A lone leucine, flanked by lysines and glutamates, offers a hydrophobic spot on a highly charged helix of the target, large ribosomal subunit protein bL9. The site considered here spans that helix, a nearby strand and adjoining loops.

Target sequence: MKVILQKDVKGLGKKGEVVNASDGHARNYLLPRGLAKEANEGNIHNLKQKKKAKKRKKERELEEAQEQAKSLEGKIFTFKVKAGENGRLFGSVTTSDIADKIEQKTGQKIDKRKIDLNDNIRTLGTKKVSIKLHKNVTADVKVKVTEA

The binder is a nanobody with three variable loops, CDR1 to CDR3, numbered sequentially rather than by an antibody scheme.

Starting sequence: EVQLVESGGGLVQPGGSLRLSCAASRFKLLFQPMYWVRQAPGKGLEWVSEIRPKGSDTKYPDSVKGRFTISRDNAKNTLYLQMNSLRPEDTAVYYCAAPVGGSDSPTDWDDLLYRGQGTLVTVSS

Predicted structure:
């Protein structure tokens, strides 16, 4: 019997796969427990439509991230701050500060957790900062810290 | 709308070299991990290289390591695969591809979001 798996089933396949199962396994275990559906024409059509919609959604997400990356790549975001001795800041520039500045200047909301900054910026100068806009999309911006 | 177009395949003798190209349109290679994958006649999908976004961080399976080199020209938005010391078992259709969801090693065509039409490489005496 052909079935469409609704969840990963060890030794049989992954969620969304059409696999052959014994009639006994399907009727007495997989179907009653909601682990699979019958692979009739209607269910296969619905599966194909769900897969197509999921792929289009991922395509749109990637396109949006690509546009964000294009708009941010190489841009300079300037912070004018008080610096103490040897060019060290009286405080620091955090990922939250960088996200806020990007939103202020570009209108784009950036999740500060996606900003790759090992340590807060505590010195004057320009630092390249990477932003993961999408699982597969990364853009680099420049954070320029100057004395007020 | 997104298009990937492979070229540079052909017939080559064992020990020879080829350079494959992949031109991308409406899609910036700079921001994105990219793969070269291949499919030999009657066999499944095999990844043969990956390049990470922005840099030159690259990965290869042991079967091609030291012989194949992935690279990209961000200004031309073009991906390359330099193949040296070619062997008969390298005979396949080669595709450039973009991953779905950041999978490390695609094992199925469903792991790829975009791919080109492929270019045939034949390694034979």
């Amino acid at each position: 019997m052909k079935v469409i798996l609704q969840k990963d089933v060890k030794g049989l396949g992954k969620k969304g796969e059409v696999v052959n199962a014994s009639d006994g396994h399907a009727r007495n275990y997989l179907l009653p427990r909601g682990l699979a559906k019958e692979a009739n024409e209607g269910n296969i059509h619905n599966l194909k439509q769900k897969k197509k919609a999921k792929k289009r959604k991922k395509e749109r997400e990637l396109e949006e991230a690509q546009e964000q990356a294009k708009s941010l790549e190489g841009k300079i975001f300037t912070f004018k701050v008080k610096a103490g001795e040897n060019g060290r800041l009286f405080g620091s520039v955090t990922t939250s500060d960088i996200a806020d500045k990007i939103e202020q200047k570009t209108g784009q909301k950036i999740d500060k957790r996606k900003i790759d900054l090992n340590d807060n910026i505590r010195t004057l100068g320009t630092k390249k900062v990477s932003i993961k806009l999408h699982k597969n999309v990364t853009a680099d911006v420049k954070v320029k810290v100057t004395e007020a | 709308e997104v298009q990937l177009v492979e070229s540079g395949g052909g017939l080559v003798q064992p020990g020879g070299s080829l350079r494959l190209s992949c031109a991308a349109s409406r899609f910036k290679l700079l921001f994105q991990p990219m793969y070269w994958v291949r499919q030999a006649p009657g066999k499944g999908l095999e990844w043969v290289s990956e390049i990470r976004p922005k840099g030159s961080d690259t990965k290869y399976p042991d079967s091609v390591k030291g012989r194949f080199t992935i690279s990209r020209d961000n200004a031309k938005n073009t991906l390359y695969l330099q193949m040296n010391s070619l062997r008969p078992e390298d005979t396949a259709v080669y595709y450039c591809a973009a991953p779905v969801g950041g999978s490390d090693s695609p094992t199925d065509w469903d792991d790829l979001l975009y791919r080109g039409q492929g270019t045939l490489v034949t390694v034979s005496s």

Every structure and outcome here reflects how a prediction model sees the interface, and none comes from an experiment. Each round mutates the incumbent, the best design so far, and is judged against it. The starting design has no reliably predicted placement on the target.

## Round 1: Phe31His

With Phe31His in CDR1, predicted affinity falls. Histidine offers a smaller, more polar ring, but neither design is placed reliably enough for contacts to explain the result.

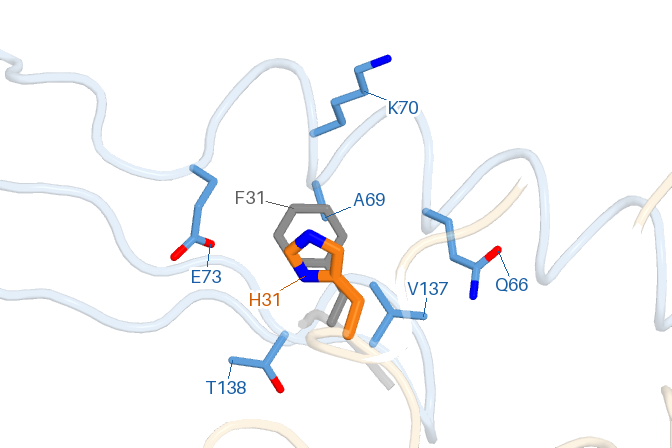
Phe31His, with the old side chain gray, the new one orange and target residues, including Gln66, Lys70 and Thr138, blue. Throughout, dashed lines are the polar contacts of just the one model drawn; some don't hold up in repeat predictions, and the text doesn't count them.

## Round 2: Phe31Glu

Phe31Glu exchanges the same ring for a negative charge, and the modelled interface deteriorates. The placement stays uncertain, so a preference for hydrophobicity here is only a guess.

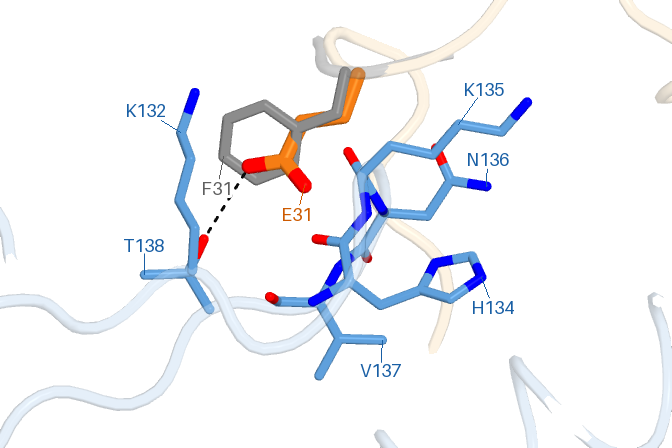
Phe31Glu near target Lys135, Asn136 and Thr138, with the old binder laid onto the new pose.

## Round 3: Gln32Leu

Gln32Leu, next along CDR1, lowers predicted affinity. A polar amide gives way to a branched hydrocarbon, with no dependable contacts to interpret.

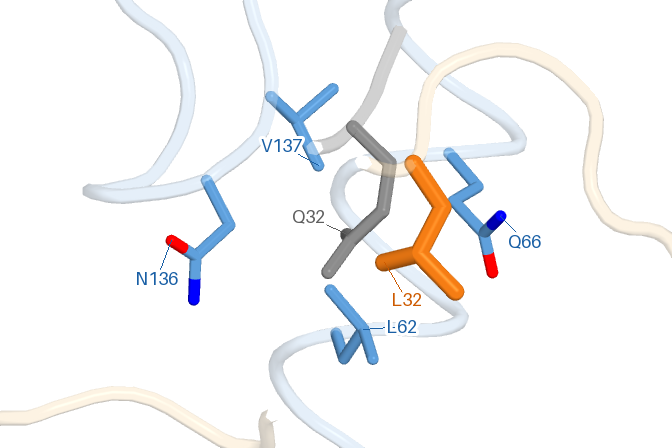
Gln32Leu beside target Leu62, Gln66, Asn136 and Val137.

## Round 4: Phe31Tyr

Phe31Tyr adds just a hydroxyl to the ring, and predicted affinity falls. The pose again remains unresolved, and the starting design is still the incumbent.

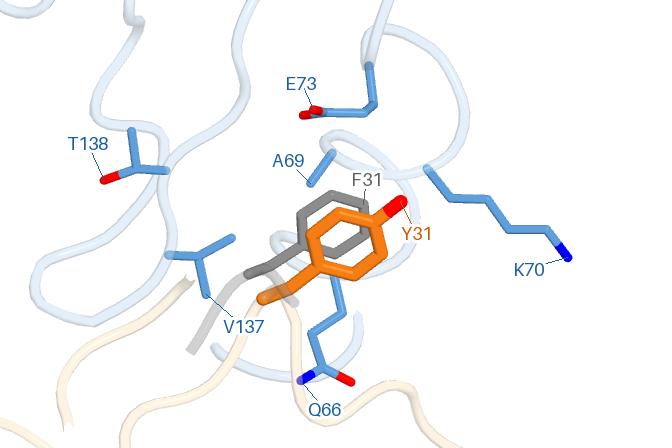
Phe31Tyr with target Gln66, Ala69, Lys70 and Glu73.

## Round 5: Gln32Ser and Pro99Tyr

Combining Gln32Ser in CDR1 with Pro99Tyr in CDR3 improves the modelled interface greatly. A definite pose emerges, in which binder Ser32 hydrogen-bonds to target Gln66 and to the backbone of target Asn136, linking helix and loop. Binder Tyr99 also bonds to that asparagine, through its own backbone.

Serine may fit where longer side chains cannot, while replacing proline frees the backbone and restores an amide hydrogen. Neither mutation is tested alone, so the credit belongs to the pair, and both are carried forward.

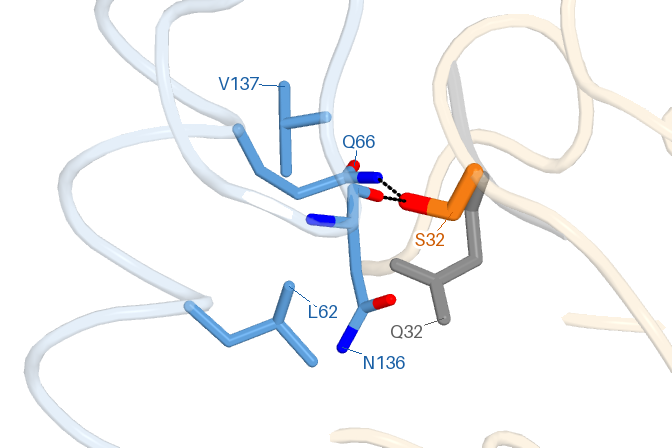
Gln32Ser beside target Leu62, Gln66, Asn136 and Val137.

## Round 6: Pro53Gly and Asp57Thr

In CDR2, Pro53Gly and Asp57Thr together make predicted affinity fall sharply. Binder Pro53 only grazes target Thr138 and binder Asp57 has no consistent partner, yet the variant loses its defined pose. Direct contacts do not explain this, although trading rigid proline for flexible glycine may loosen the loop.

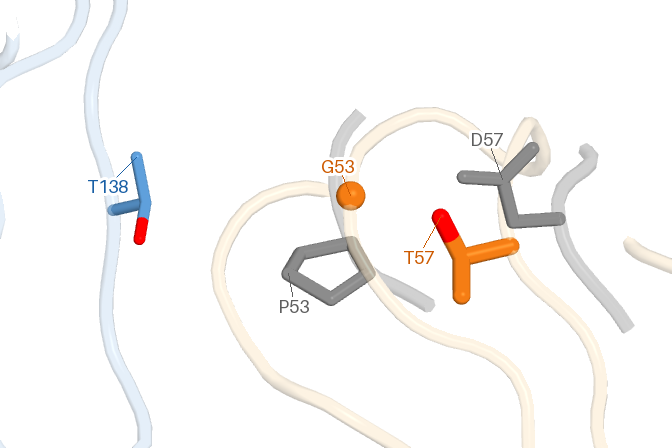
Pro53Gly and Asp57Thr with target Thr138.

## Round 7: Phe31Gly

The modelled interface deteriorates severely with Phe31Gly. In the incumbent, the ring lies against target Gln66, Ala69, Lys70 and Glu73, while the residue's backbone hydrogen-bonds to that of target Thr138. With glycine, no reliable pose survives. Even charged side chains have hydrocarbon stems, and these probably make a good seat for phenylalanine.

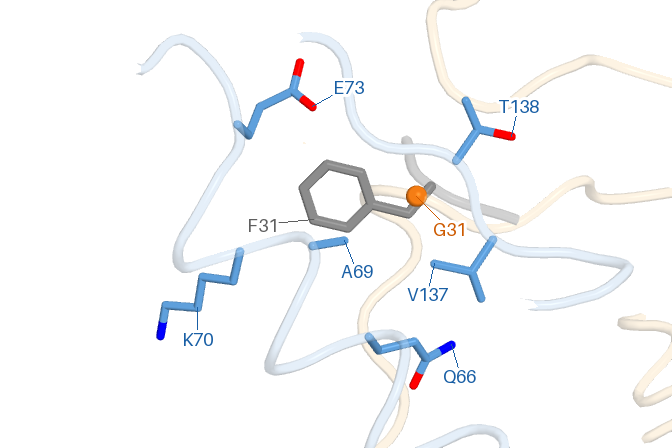
Phe31Gly with target Gln66, Ala69, Lys70, Glu73 and Thr138.

## Round 8: Phe27Asn

Phe27Asn, also in CDR1, brings a large fall in predicted affinity. The phenylalanine covers target Leu62, the helix's hydrophobic spot, along with Gln66, whereas the asparagine variant cannot be placed with confidence. A small polar amide is presumably a poor cover for leucine.

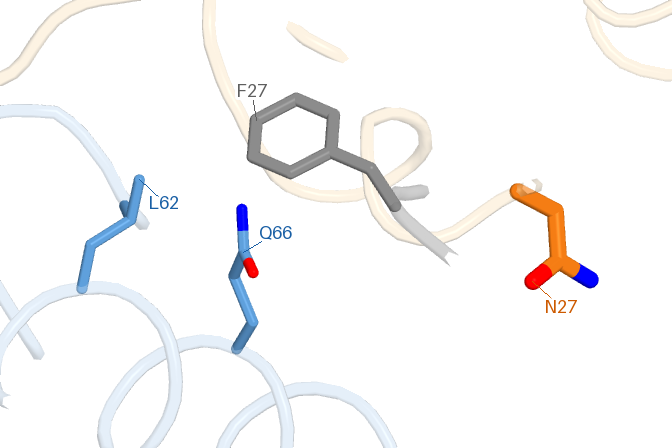
Phe27Asn beside target Leu62 and Gln66.

## Round 9: Phe27Tyr and Lys54Ser

When Phe27Tyr accompanies Lys54Ser in CDR2, the modelled interface deteriorates badly. Tyrosine keeps the ring's contacts with target Leu62 and Gln66. Binder Lys54, however, forms salt bridges with target Glu73 and Asp140 and rests against Thr138 and Asp140, while serine manages only a hydrogen bond to Asp140.

Elsewhere, binder Leu30 gains contact with target Glu73, but binder Lys28, Leu113 and Tyr114 lose contacts along the helix. The missing positive charge is a plausible cause, though the pairing prevents a firm assignment.

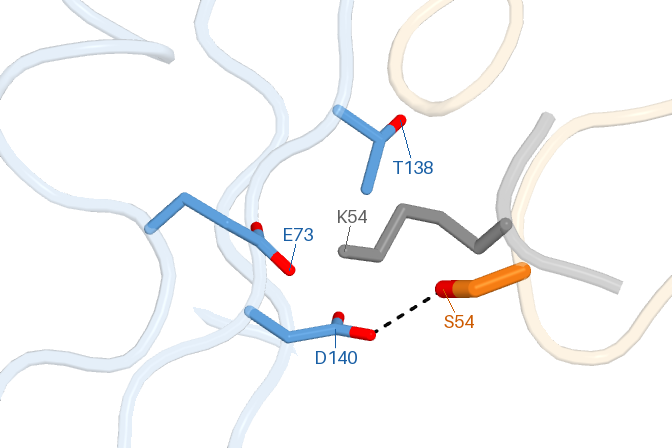
Lys54Ser with target Glu73, Thr138 and Asp140.

## Round 10: Ser32Lys

Predicted affinity falls steeply with Ser32Lys. Serine's hydrogen bonds to target Gln66 and Asn136 give way to an uncertain pose. Lysine is probably too long for this spot, which would fit the earlier result with bulky leucine.

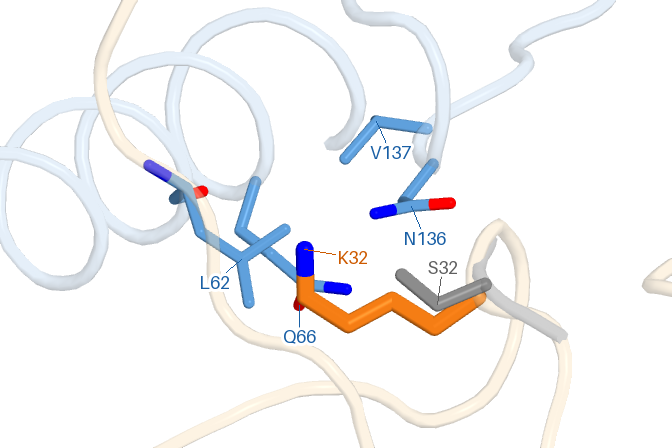
Ser32Lys near target Gln66 and Asn136, with the variant laid onto the earlier design's pose.

## Round 11: Pro33Leu and Val100Thr

Pro33Leu in CDR1 joins Val100Thr in CDR3, and the modelled interface deteriorates. Leucine keeps proline's contact with target Asn136 and adds a backbone-to-backbone hydrogen bond there. Threonine, like valine, touches target Lys58, but lacks valine's backbone hydrogen bond to target Lys135.

Binder Pro53 settles against target Thr138, while binder Phe31 loses target Gln66 and binder Ser32 loses its bond to target Asn136. The losses seem to outweigh the gains, though neither mutation can be singled out.

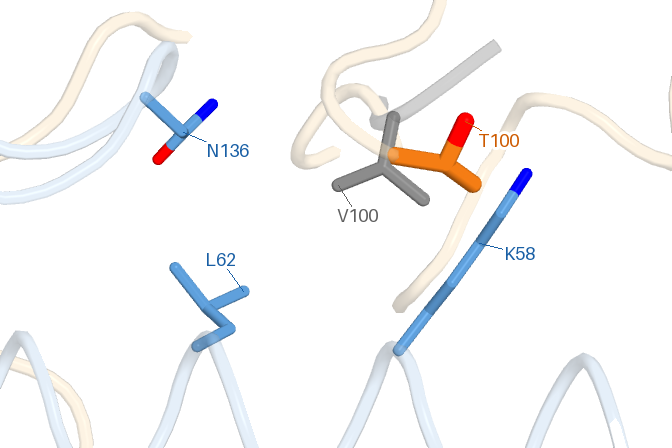
Val100Thr with target Lys58, Leu62 and Asn136.

## Round 12: Val100Leu

With Val100Leu, predicted affinity rises. Valine's packing is limited to target Lys58, whereas leucine also reaches Lys55, Glu59 and Leu62 and keeps the backbone bond to Lys135. Its extra carbon appears to carry the hydrophobic tip farther onto the helix.

New backbone hydrogen bonds link binder Gly101 to target Asn136 and binder Trp109 to target Lys55, and binder Val2 meets target Glu63. Binder Leu113 and Tyr114 give up some helix contacts. This variant becomes the incumbent.

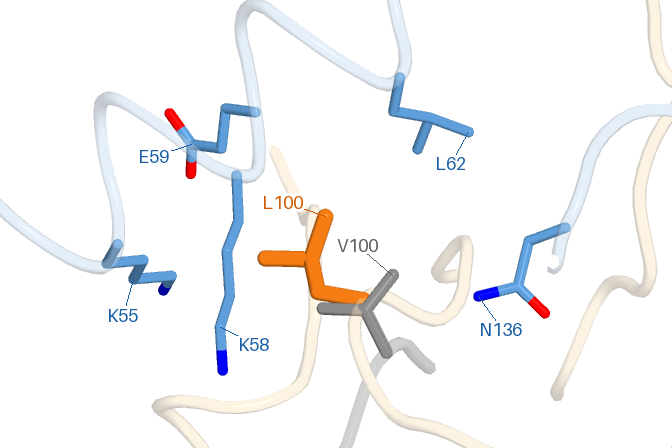
Val100Leu with target Lys55, Lys58, Glu59 and Leu62.

## Round 13: Ala98Phe

Ala98Phe, at the base of CDR3, makes the modelled interface deteriorate greatly. Alanine just brushes target Leu62 and phenylalanine presses against it, but the pose shifts. Binder Val2, Phe31 and Gly101 lose their respective contacts with target Glu63, Gln66 and Asn136. The ring may act as a wedge, gaining local contact at the expense of overall fit.

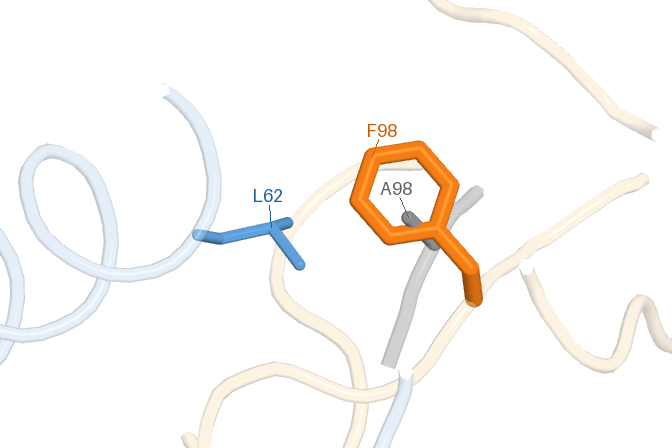
Ala98Phe beside target Leu62.

## Round 14: Lys54Ala

After Lys54Ala, predicted affinity falls a long way. Alanine cannot form lysine's salt bridges with target Glu73 and Asp140, and the pose becomes unreliable. This mutation isolates the position and supports the inference from round 9 that the acidic pair favors a long, positive partner.

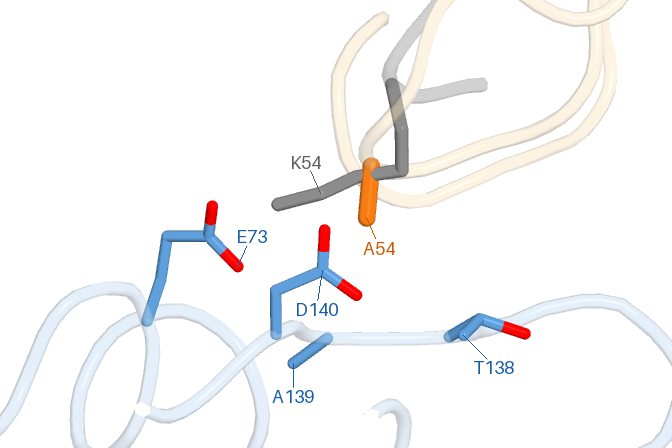
Lys54Ala with target Glu73, Thr138, Ala139 and Asp140.

## Round 15: Trp109Leu and Leu112Gln

Trp109Leu and Leu112Gln alter CDR3 together, and the modelled interface deteriorates sharply. Both original residues hydrogen-bond through their backbones to target Lys55, and neither replacement holds a lasting contact.

Binder Tyr114 regains target Glu59, but binder Leu113 loses its packing there and binder Arg115 its salt bridge. The bond from binder Gly101 to target Asn136 also disappears. One or both original side chains may support the loop shape that these contacts need.

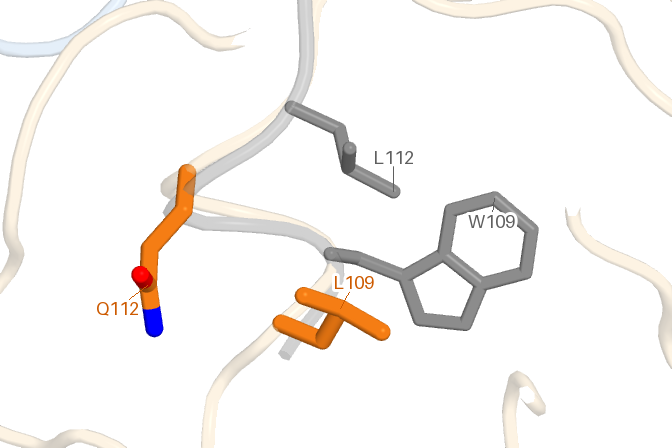
Trp109Leu and Leu112Gln, with the old binder laid onto the new pose and no target residue close enough to draw.

## Round 16: Leu100Ile

Leu100Ile swaps one isomer for another, and predicted affinity falls. Isoleucine retains target Lys58 but loses Lys55, Glu59, Leu62 and the backbone bond to Lys135. Binder Gly101 also loses its bond to target Asn136. Like valine and threonine, isoleucine branches next to the backbone, which suggests that leucine's more distant branch suits this surface better.

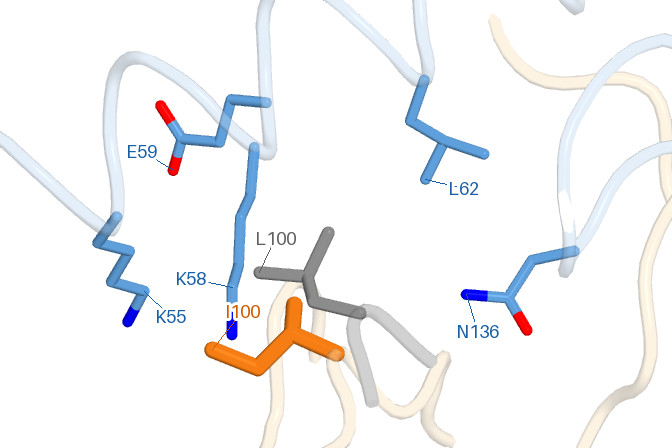
Leu100Ile with target Lys55, Lys58, Glu59 and Leu62.

## What the predictions favor

The best design is that of round 12, carrying Gln32Ser, Pro99Tyr and Val100Leu. Its modelled interface is greatly improved over the start, though predicted with only moderate confidence.

Final sequence: EVQLVESGGGLVQPGGSLRLSCAASRFKLLFSPMYWVRQAPGKGLEWVSEIRPKGSDTKYPDSVKGRFTISRDNAKNTLYLQMNSLRPEDTAVYYCAAYLGGSDSPTDWDDLLYRGQGTLVTVSS

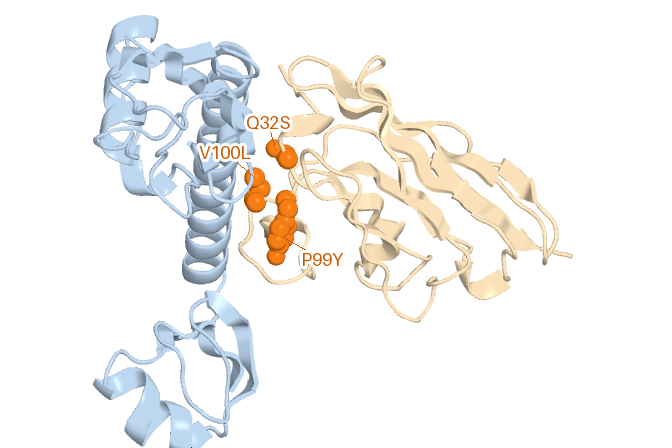
The final complex, with the target pale blue, the binder pale orange and the side chains changed from the start as orange spheres.

Along the target helix, the predictions favor hydrophobic side chains that cover Leu62 and the stems of its polar neighbors: phenylalanine at binder positions 27 and 31, and leucine at 100. Toward target Asn136, they favor small, polar Ser32 in the binder together with Tyr99, which bonds through its backbone.

Complementary charges complete the modelled interface. Binder Lys54 bridges target Glu73 and Asp140. Binder Asp111 pairs with target Lys58, and binder Arg115 with target Glu59 and Glu63, though no mutation tests these two positions.

In the binder, the predictions argue against stripping the CDR1 rings, shortening Lys54, adding bulk at 32 or 98, and branching close to the backbone at 100. They also favor keeping Pro53 with Asp57 and Trp109 with Leu112, whose side chains may help hold the contacting loops in shape.